The target is a cysteine hydrolase family protein from Faecalibacillus intestinalis.

Target sequence: MKKLLIVVDYQKDFVNGSLGFKEAEDLDEYLASLIDQYHQNKDDVIFTFDTHQNNYLETQEGKNLPIEHCIKNSDGWELYGKVNTAKKEYDICIEKTTFGSLELGNYLKGKAYSQNMLIL

Starting binder sequence: QSFVDFLPELLELVKNNEFNKAMMARLRRIQINGDKANKKDKSELEKLKEQVEEALEEADDSDIGKIRILKKMLSIIEIALELMEAIENQ

Structure prediction before any mutation:
């Protein structure tokens, strides 16, 4: 039975950008190595992306947190550092908005994993 | 330290503005065993989700650091609940 790694929102804006912090940067090399191990073992890796549009500051979340971050296709939306390099084209990417978490649940339906891991 | 045990401690620190960036770095491996669905853990996460949502509503709009961390906690909890639901239905 395969293992699953879920890499949660390891995007530049959450690592060294507008909402970043130093301790998140320190995770980069370890997480990239773990992703490589999962690929070598033919285990699965899923990336989640916090994702907003250019009207973020006009949204309800943007009124509550008035710092633009993770705007789709911006530099800050991209995965950080070595984690970005470790990602493969076939890895599943789930984009999350203020309204959307159902994509992950739908993807996981009928899948069986021996171990599931979430990393910030 | 398991995810279900760690997050309530983190929430309390964040609510009291005692959280520091070192606590975020301690979020490393959250393992949810694929062959062990735990209804108690799921119930605890659902309660925690409500508590984080309440803390987020109560946070001062100017307290960007607190809101940032609460938003990350909510995202992690929601993903964990989706994963536990998928495991439970296997």
């Amino acid at each position: 039975m395969k293992k699953l790694l879920i890499v949660v929102d390891y995007q530049k804006d959450f690592v060294n950008g507008s909402l970043g912090f130093k301790e998140a940067e320190d995770l980069d090399e370890y997480l990239a190595s773990l992703i490589d191990q999962y690929h070598q073992n033919k285990d699965d890796v899923i990336f989640t992306f916090d994702t907003h549009q250019n009207n973020y500051l006009e949204t309800q979340e943007g009124k509550n947190l008035p710092i633009e971050h993770c705007i789709k296709n911006s530099d800050g939306w991209e995965l950080y550092g070595k984690v970005n390099t470790a990602k493969k084209e076939y890895d599943i990417c789930i984009e999350k908005t203020t309204f959307g978490s159902l994509e992950l649940g739908n993807y996981l339906k009928g899948k069986a994993y021996s171990q599931n891991m979430l990393i910030l | 330290q398991s995810f279900v045990d760690f997050l309530p401690e983190l929430l309390e620190l964040v609510k009291n503005n005692e959280f520091n960036k070192a606590m975020m770095a301690r979020l490393r491996r959250i393992q949810i065993n694929g062959d062990k669905a735990n209804k108690k853990d799921k119930s605890e996460l659902e309660k925690l989700k409500e508590q984080v949502e309440e803390a987020l509503e109560e946070a001062d709009d100017s307290d960007i650091g607190k809101i940032r961390i609460l938003k990350k906690m909510l995202s992690i909890i929601e993903i964990a609940l989706e994963l536990m639901e998928a495991i439970e239905n296997q």

Every structure and binding outcome described here was predicted by computer, not measured.

## Trial 1: K71E

K71, in the binder's fourth helix, formed salt bridges with target D50 and E61 and a hydrogen bond with H69. With K71E, predicted binding was far weaker, and the starting design remained the running best. The variant could not be placed reliably on the target, probably because glutamate brought a negative charge up against acidic side chains.

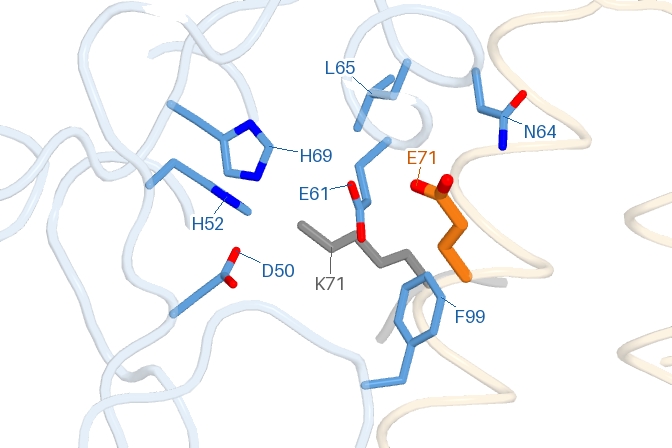
K71E near target D50, E61 and H69, with the old side chain in gray, the new one in orange and target residues in blue. The close-ups each come from a single predicted structure, whose polar contacts are dashed; the text goes by what most predictions agree on, which may be fewer bonds.

## Trial 2: K49F, I67L, S75N, E78G

In the binder's fourth helix, I67 rested against target L65 and S75 hydrogen-bonded to target D9. Neither its E78 nor K49, in the third helix, had a lasting contact. Predicted affinity rose, and all four mutations entered the running best.

F49 now met target F99, L67 and N75 kept their predecessors' partners, and G78 grazed target F99 and G100. Binder K72 also gained target F21, and binder I79 gained G100. Aromatic packing and the removal of an acidic side chain may have helped, but no mutation was tested alone.

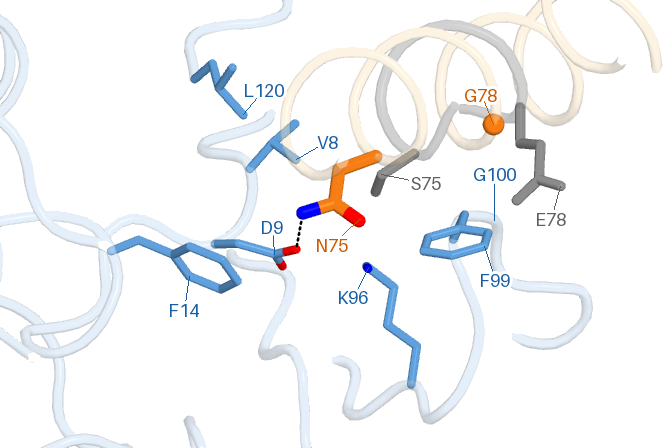
S75N and E78G with target D9, K96, F99 and G100.

## Trial 3: Q31P

Binder Q31 lay in the loop after the second helix, against target Q115. Q31P left predicted binding essentially unchanged and was not kept. Proline touched target M117 instead, and neighboring I32 picked up target L118, suggesting that the loop could trade partners at little cost.

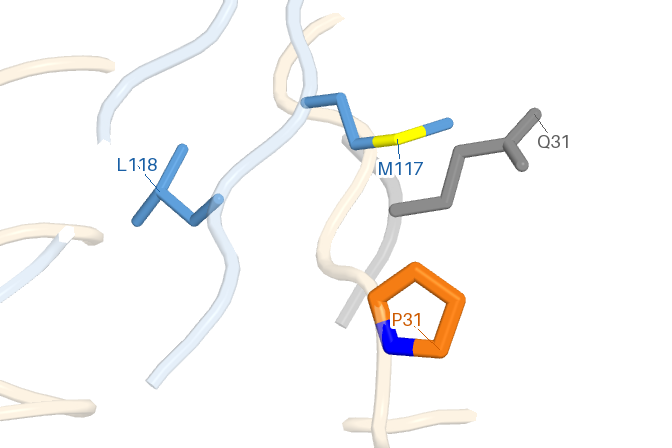
Q31P with target M117 and L118, the old binder laid onto the new pose.

## Trial 4: L74F

L74, in the binder's fourth helix, leaned on target F99. The L74F variant scored level with the running best and was set aside. The ring moved to target T98 and binder E82 gained a hydrogen bond to the target's S101 backbone, but binder K71 lost its bond to H69 and its contact with F99. Gains and losses may have canceled.

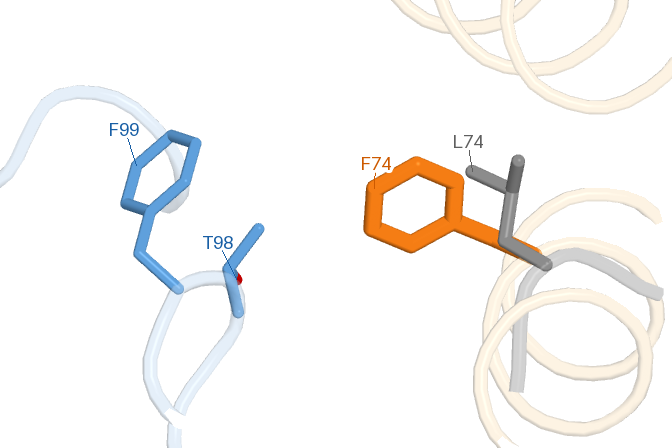
L74F beside target T98 and F99.

## Trial 5: R28I, F49M, E82L, Q90L

Binder R28, in the second helix, touched target L27 and made a backbone hydrogen bond with L120. Binder F49 met target F99, E82 met target S101, and the terminal Q90 hydrogen-bonded to the target's K111 backbone. This combination was predicted to bind far more weakly and was dropped. No dependable complex emerged. Replacing three polar side chains and an aromatic one with aliphatic groups disturbed several sites at once, so the cause was unclear.

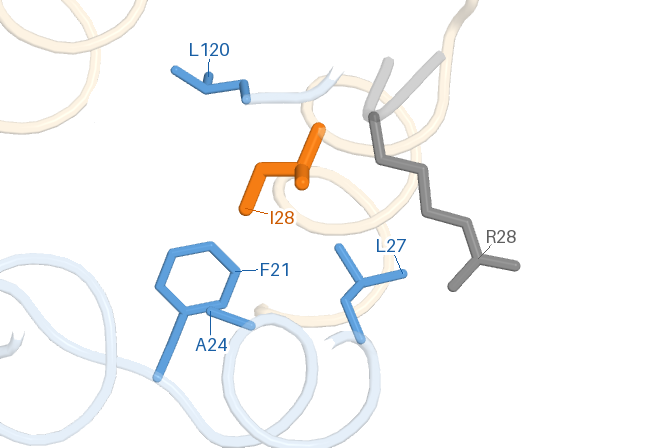
R28I with target F21, A24, L27 and L120.

## Trial 6: R28E

This mutation reversed the charge of binder R28, which touched target L27 and paired backbones with L120. Predicted binding improved, and R28E joined the running best.

E28 lay against target F21, while binder A25, R29 and I32 gained target E23, L27 and I119, respectively. The binder's loop lost backbone hydrogen bonds to target L118 and N116, and its K72 left F21. With no new salt bridge, the benefit may have come from this rearrangement of the second helix and loop.

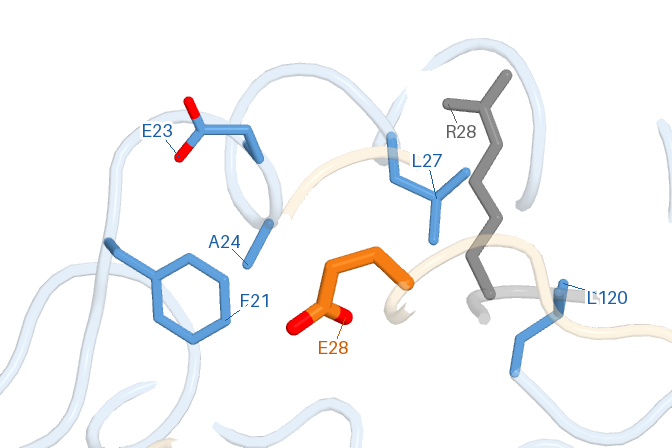
R28E with target F21, E23, A24 and L27.

## Trial 7: E28R, K47E, G78A, I79T

Binder E28 touched target F21, K47 had no steady partner, and G78 brushed target F99 and G100. Binder I79, in the fourth helix, nestled among target V8, K96, G100, L104 and I119. The variant scored below the running best and was discarded.

The binder shifted. R28 reached target E23 and L27, E47 stayed unengaged, A78 met target F99, and T79 retained only target V8. Putting polar threonine in a largely hydrophobic site plausibly hurt, but so might undoing R28E, whose gains at A25, R29 and I32 vanished.

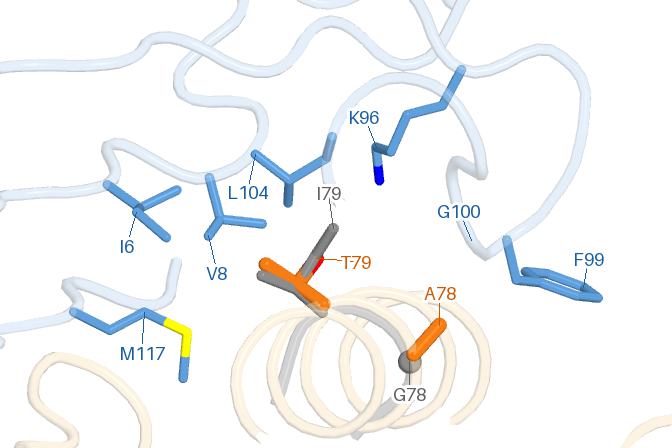
I79T and G78A with target V8, F99, G100 and L104.

## Trial 8: R29Y

R29, in the binder's second helix, lay against target L27. Predicted affinity fell with R29Y, so arginine stayed. Tyrosine contacted target Y30 instead, while binder E28 gained L27 and binder K71 pressed closer to E61. These contacts did not explain the decline.

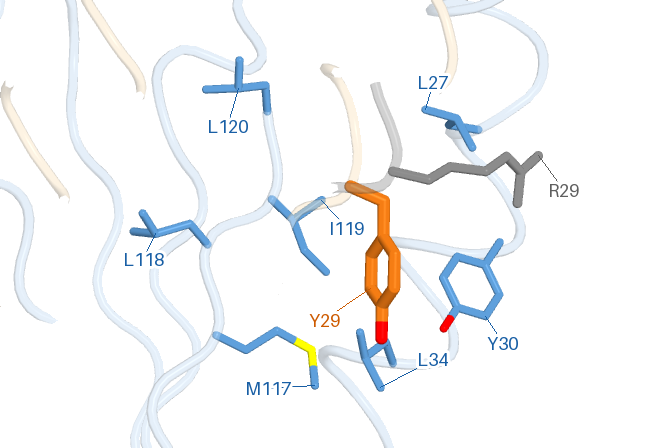
R29Y with target L27, Y30 and L120.

## Trial 9: N75W

Binder N75 hydrogen-bonded to target D9 and K96. N75W scored far below the running best and was rejected. The prediction gave no trustworthy binding arrangement. Tryptophan was probably too bulky for this polar site and a poor substitute for asparagine's compact amide.

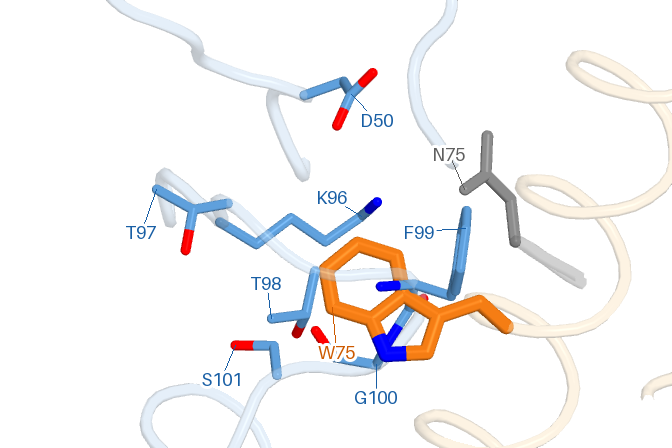
N75W laid onto the earlier design's pose, with target D50, K96, T98 and F99.

## Trial 10: M24K, I32F, K71A, I79V

Binder M24 touched target F21, I32 touched target I119, and I79 occupied the site around target V8 and L104. Binder K71 ran past target F14, L65 and F99 to bond with D50, E61 and H69. Predicted binding was sharply reduced, and none of the mutations was kept. The binder's position became uncertain. All four changes altered existing packing, so none could be singled out.

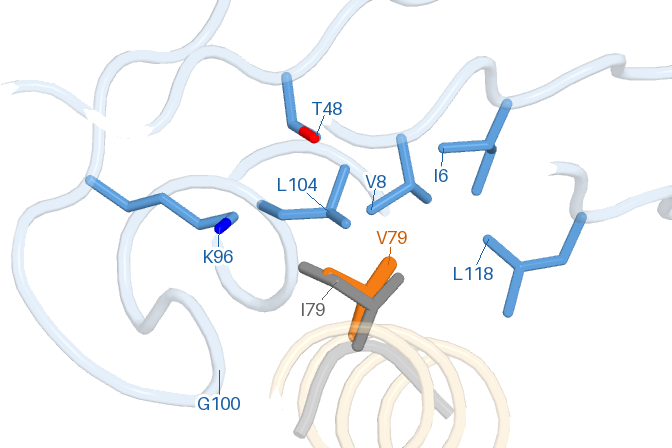
I79V with target V8, K96, G100 and L104.

## Trial 11: L74V

Binder L74 still rested on target F99. L74V was predicted to bind more weakly, and leucine was retained. Valine touched both target T98 and F99, so a lost partner was not the explanation. Its shorter, beta-branched side chain may have filled the space less well, or suited the helix less, than leucine or phenylalanine.

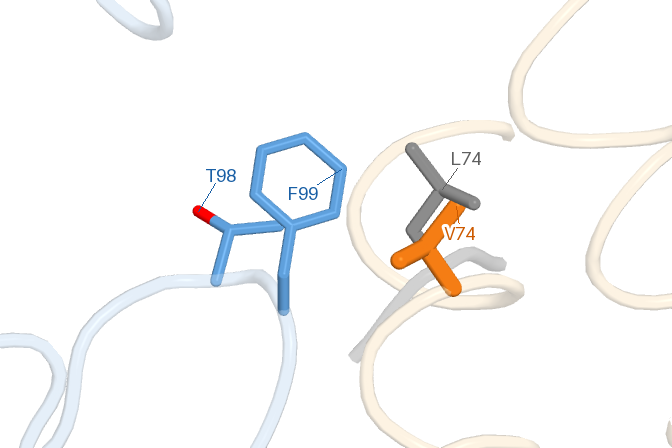
L74V beside target T98 and F99.

## Trial 12: E57R, N75Y, E82H, A86R

Binder E57, in the third helix, touched target N64. In the fourth, N75 bonded to target D9 and K96, E82 met target S101, and A86 met target L108. Predicted affinity fell steeply, leaving the running best in place.

Y75 hydrogen-bonded to target D50 and K96, but R57, H82 and R86 found no steady partners. The binder moved, and its A25, E28 and R29 lost their contacts. Larger side chains may have pushed it out of position.

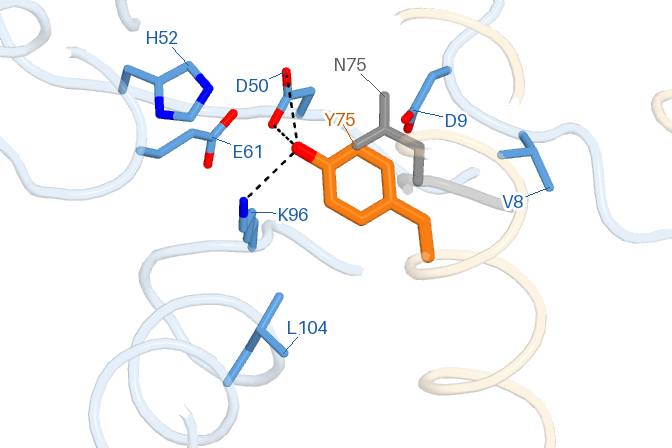
N75Y with target V8, D9, D50 and K96.

## Trial 13: K71M

Binder K71 combined nonpolar contacts to target F14, L65 and F99 with polar bonds to D50, E61 and H69. With K71M, predicted binding was weaker, and the mutation was dropped.

Methionine kept the nonpolar partners and added target L19, but lost the polar bonds. Binder A25 and L56 also let go of target E23 and N64. The missing charge was a tempting explanation, though this trial could not separate it from a change in fit.

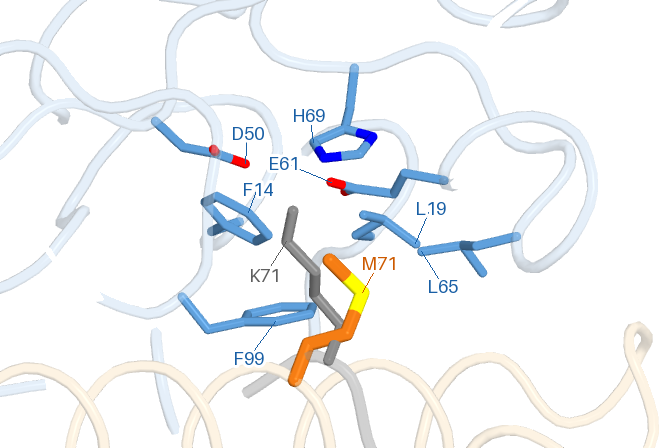
K71M with target F14, L19, D50, E61, L65 and F99.

## Trial 14: A25N, R29Q, R68Q, L83E

Binder A25 and R29 touched target E23 and L27. In the binder's fourth helix, R68 lay along target L19 and F21, and L83 against target M117 and I119. The variant scored far below the running best and went no further.

In a shifted pose, N25 and Q29 lost their partners, Q68 bonded to the target backbone at F14 and L19, and E83 moved to target L108. Introducing a charge at a hydrophobic contact was a plausible, but not isolated, cause.

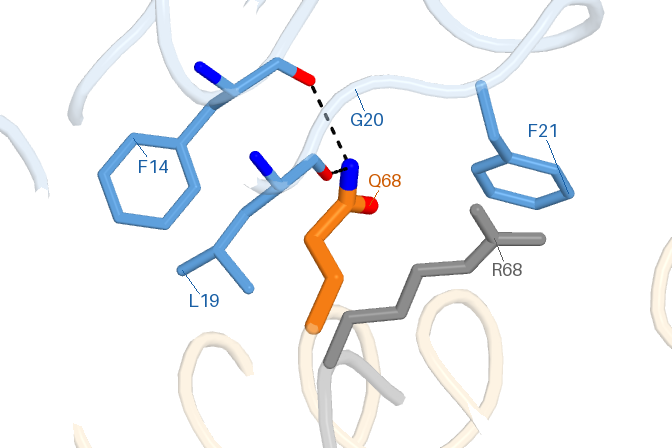
R68Q with target F14, L19, G20 and F21.

## Trial 15: N75Y

Tyrosine alone now replaced binder N75, the hydrogen-bond partner of target D9 and K96. Predicted binding was reduced, though less than in trial 12, and asparagine stayed. Y75 bonded to target D50 and touched D9, T98 and F99, but the original hydrogen bonds disappeared. As with tryptophan, a large ring seemed to suit this site less than a small polar group.

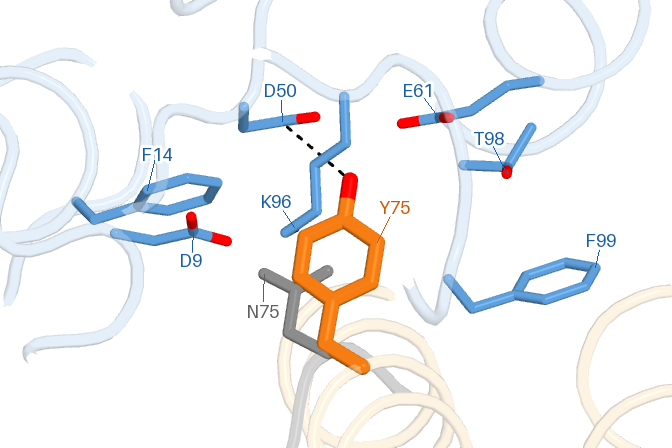
N75Y with target D9, D50, K96, T98 and F99.

## Trial 16: A25Y

A25, in the binder's second helix, touched target E23. Predicted affinity held steady with A25Y, which was not adopted. Tyrosine met the same residue and nothing new, suggesting room for bulk but little to gain from it.

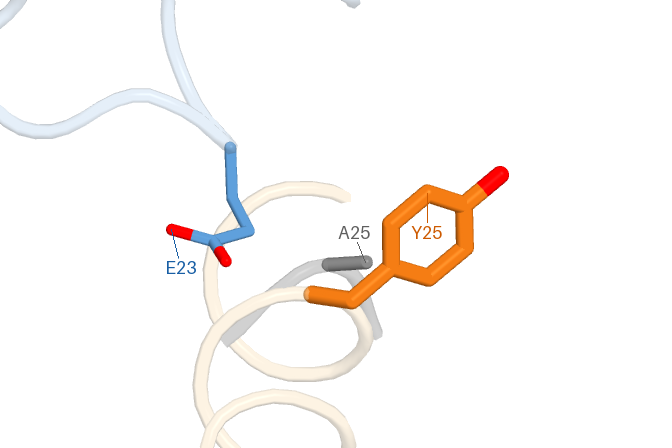
A25Y beside target E23.

## Trial 17: K71V

Valine replaced binder K71, with its salt bridges to target D50 and E61 and its contacts with F14, L65, H69 and F99. The variant scored about even with the running best, which kept its lysine.

V71 held target F14, L65 and F99 without any polar bonds. The salt bridges therefore appeared dispensable, and lost charge alone could not account for methionine's result. The contacts did not reveal why valine fared better.

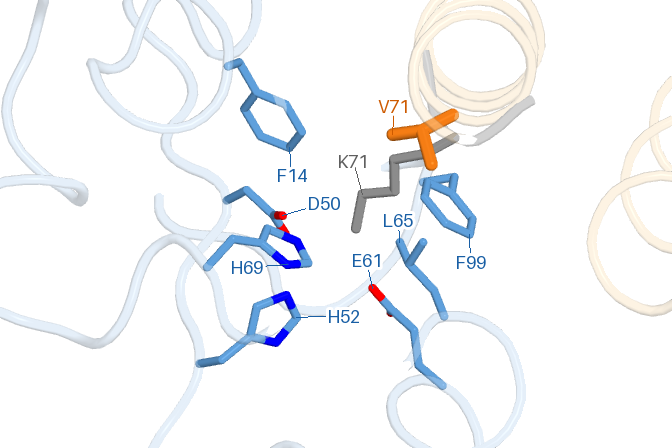
K71V with target F14, D50, E61, L65 and F99.

## Trial 18: I76K

I76, in the binder's fourth helix, had touched target L120 at the start but no longer had a steady partner. I76K was predicted to bind more tightly and became the running best. Lysine only skimmed target V8 and L120, while binder K72 regained target F21. The benefit may have been indirect, as the new side chain's contacts explained little.

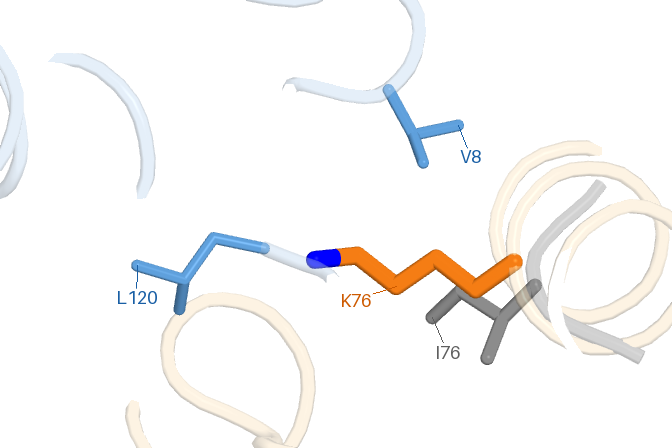
I76K near target V8 and L120.

## Trial 19: K71E

K71E was tried on the updated binder, where K71 still bridged to target D50 and E61 and touched F14, L65, H69 and F99. Predicted binding was again far weaker, and lysine remained.

This time the complex could be interpreted: E71 kept target F14, L65 and F99 but sat close to acidic D9 and D50. Since neutral valine had been tolerated, charge repulsion was the likeliest cause.

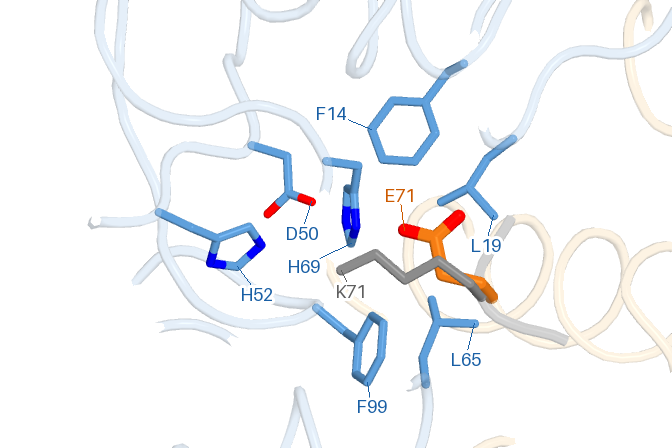
K71E with target F14, D50, L65, H69 and F99.

## What the predictions favor

The overall best design came from trial 18 and carried R28E, K49F, I67L, S75N, I76K and E78G. It scored far above the start, with a confidently modelled interface.

Final binder sequence: QSFVDFLPELLELVKNNEFNKAMMARLERIQINGDKANKKDKSELEKLFEQVEEALEEADDSDIGKLRILKKMLNKIGIALELMEAIENQ

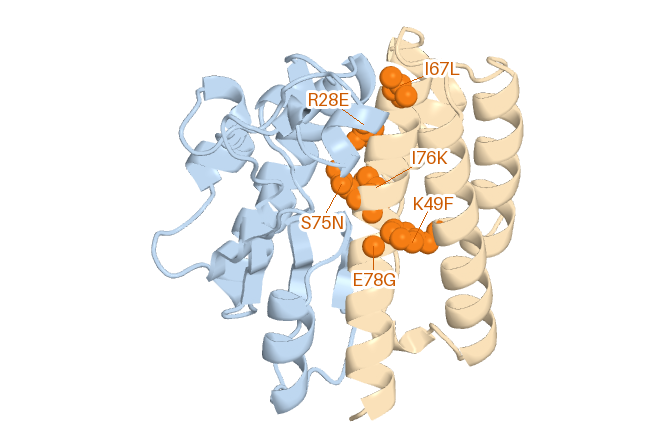
The final complex, with the target in pale blue, the binder in pale orange and side chains that differ from the start as orange spheres.

The binder's fourth helix carried much of the interface. At position 71, the predictions favor lysine, which reaches past target F14, L65 and F99 to D50 and E61, although valine did about as well. At 75, they favor a small polar side chain facing target D9. Position 74 suits leucine or phenylalanine near target F99, and lysine is preferred to isoleucine at 76.

Hydrophobic I79 and L83 appear worth keeping against the target's V8, L104, M117 and I119, though they were changed only in combinations. Likewise, F49, L67 and G78 are supported only as a group with N75. In the binder's second helix, the predictions favor glutamate over arginine at 28 and arginine over tyrosine at 29. The following loop pairs its backbone with target I119 and M117, while positions 25 and 31 tolerated substitution.

The predictions argue most clearly against a negative charge at binder position 71 and large aromatic rings at 75, and less strongly against methionine at 71 and valine at 74.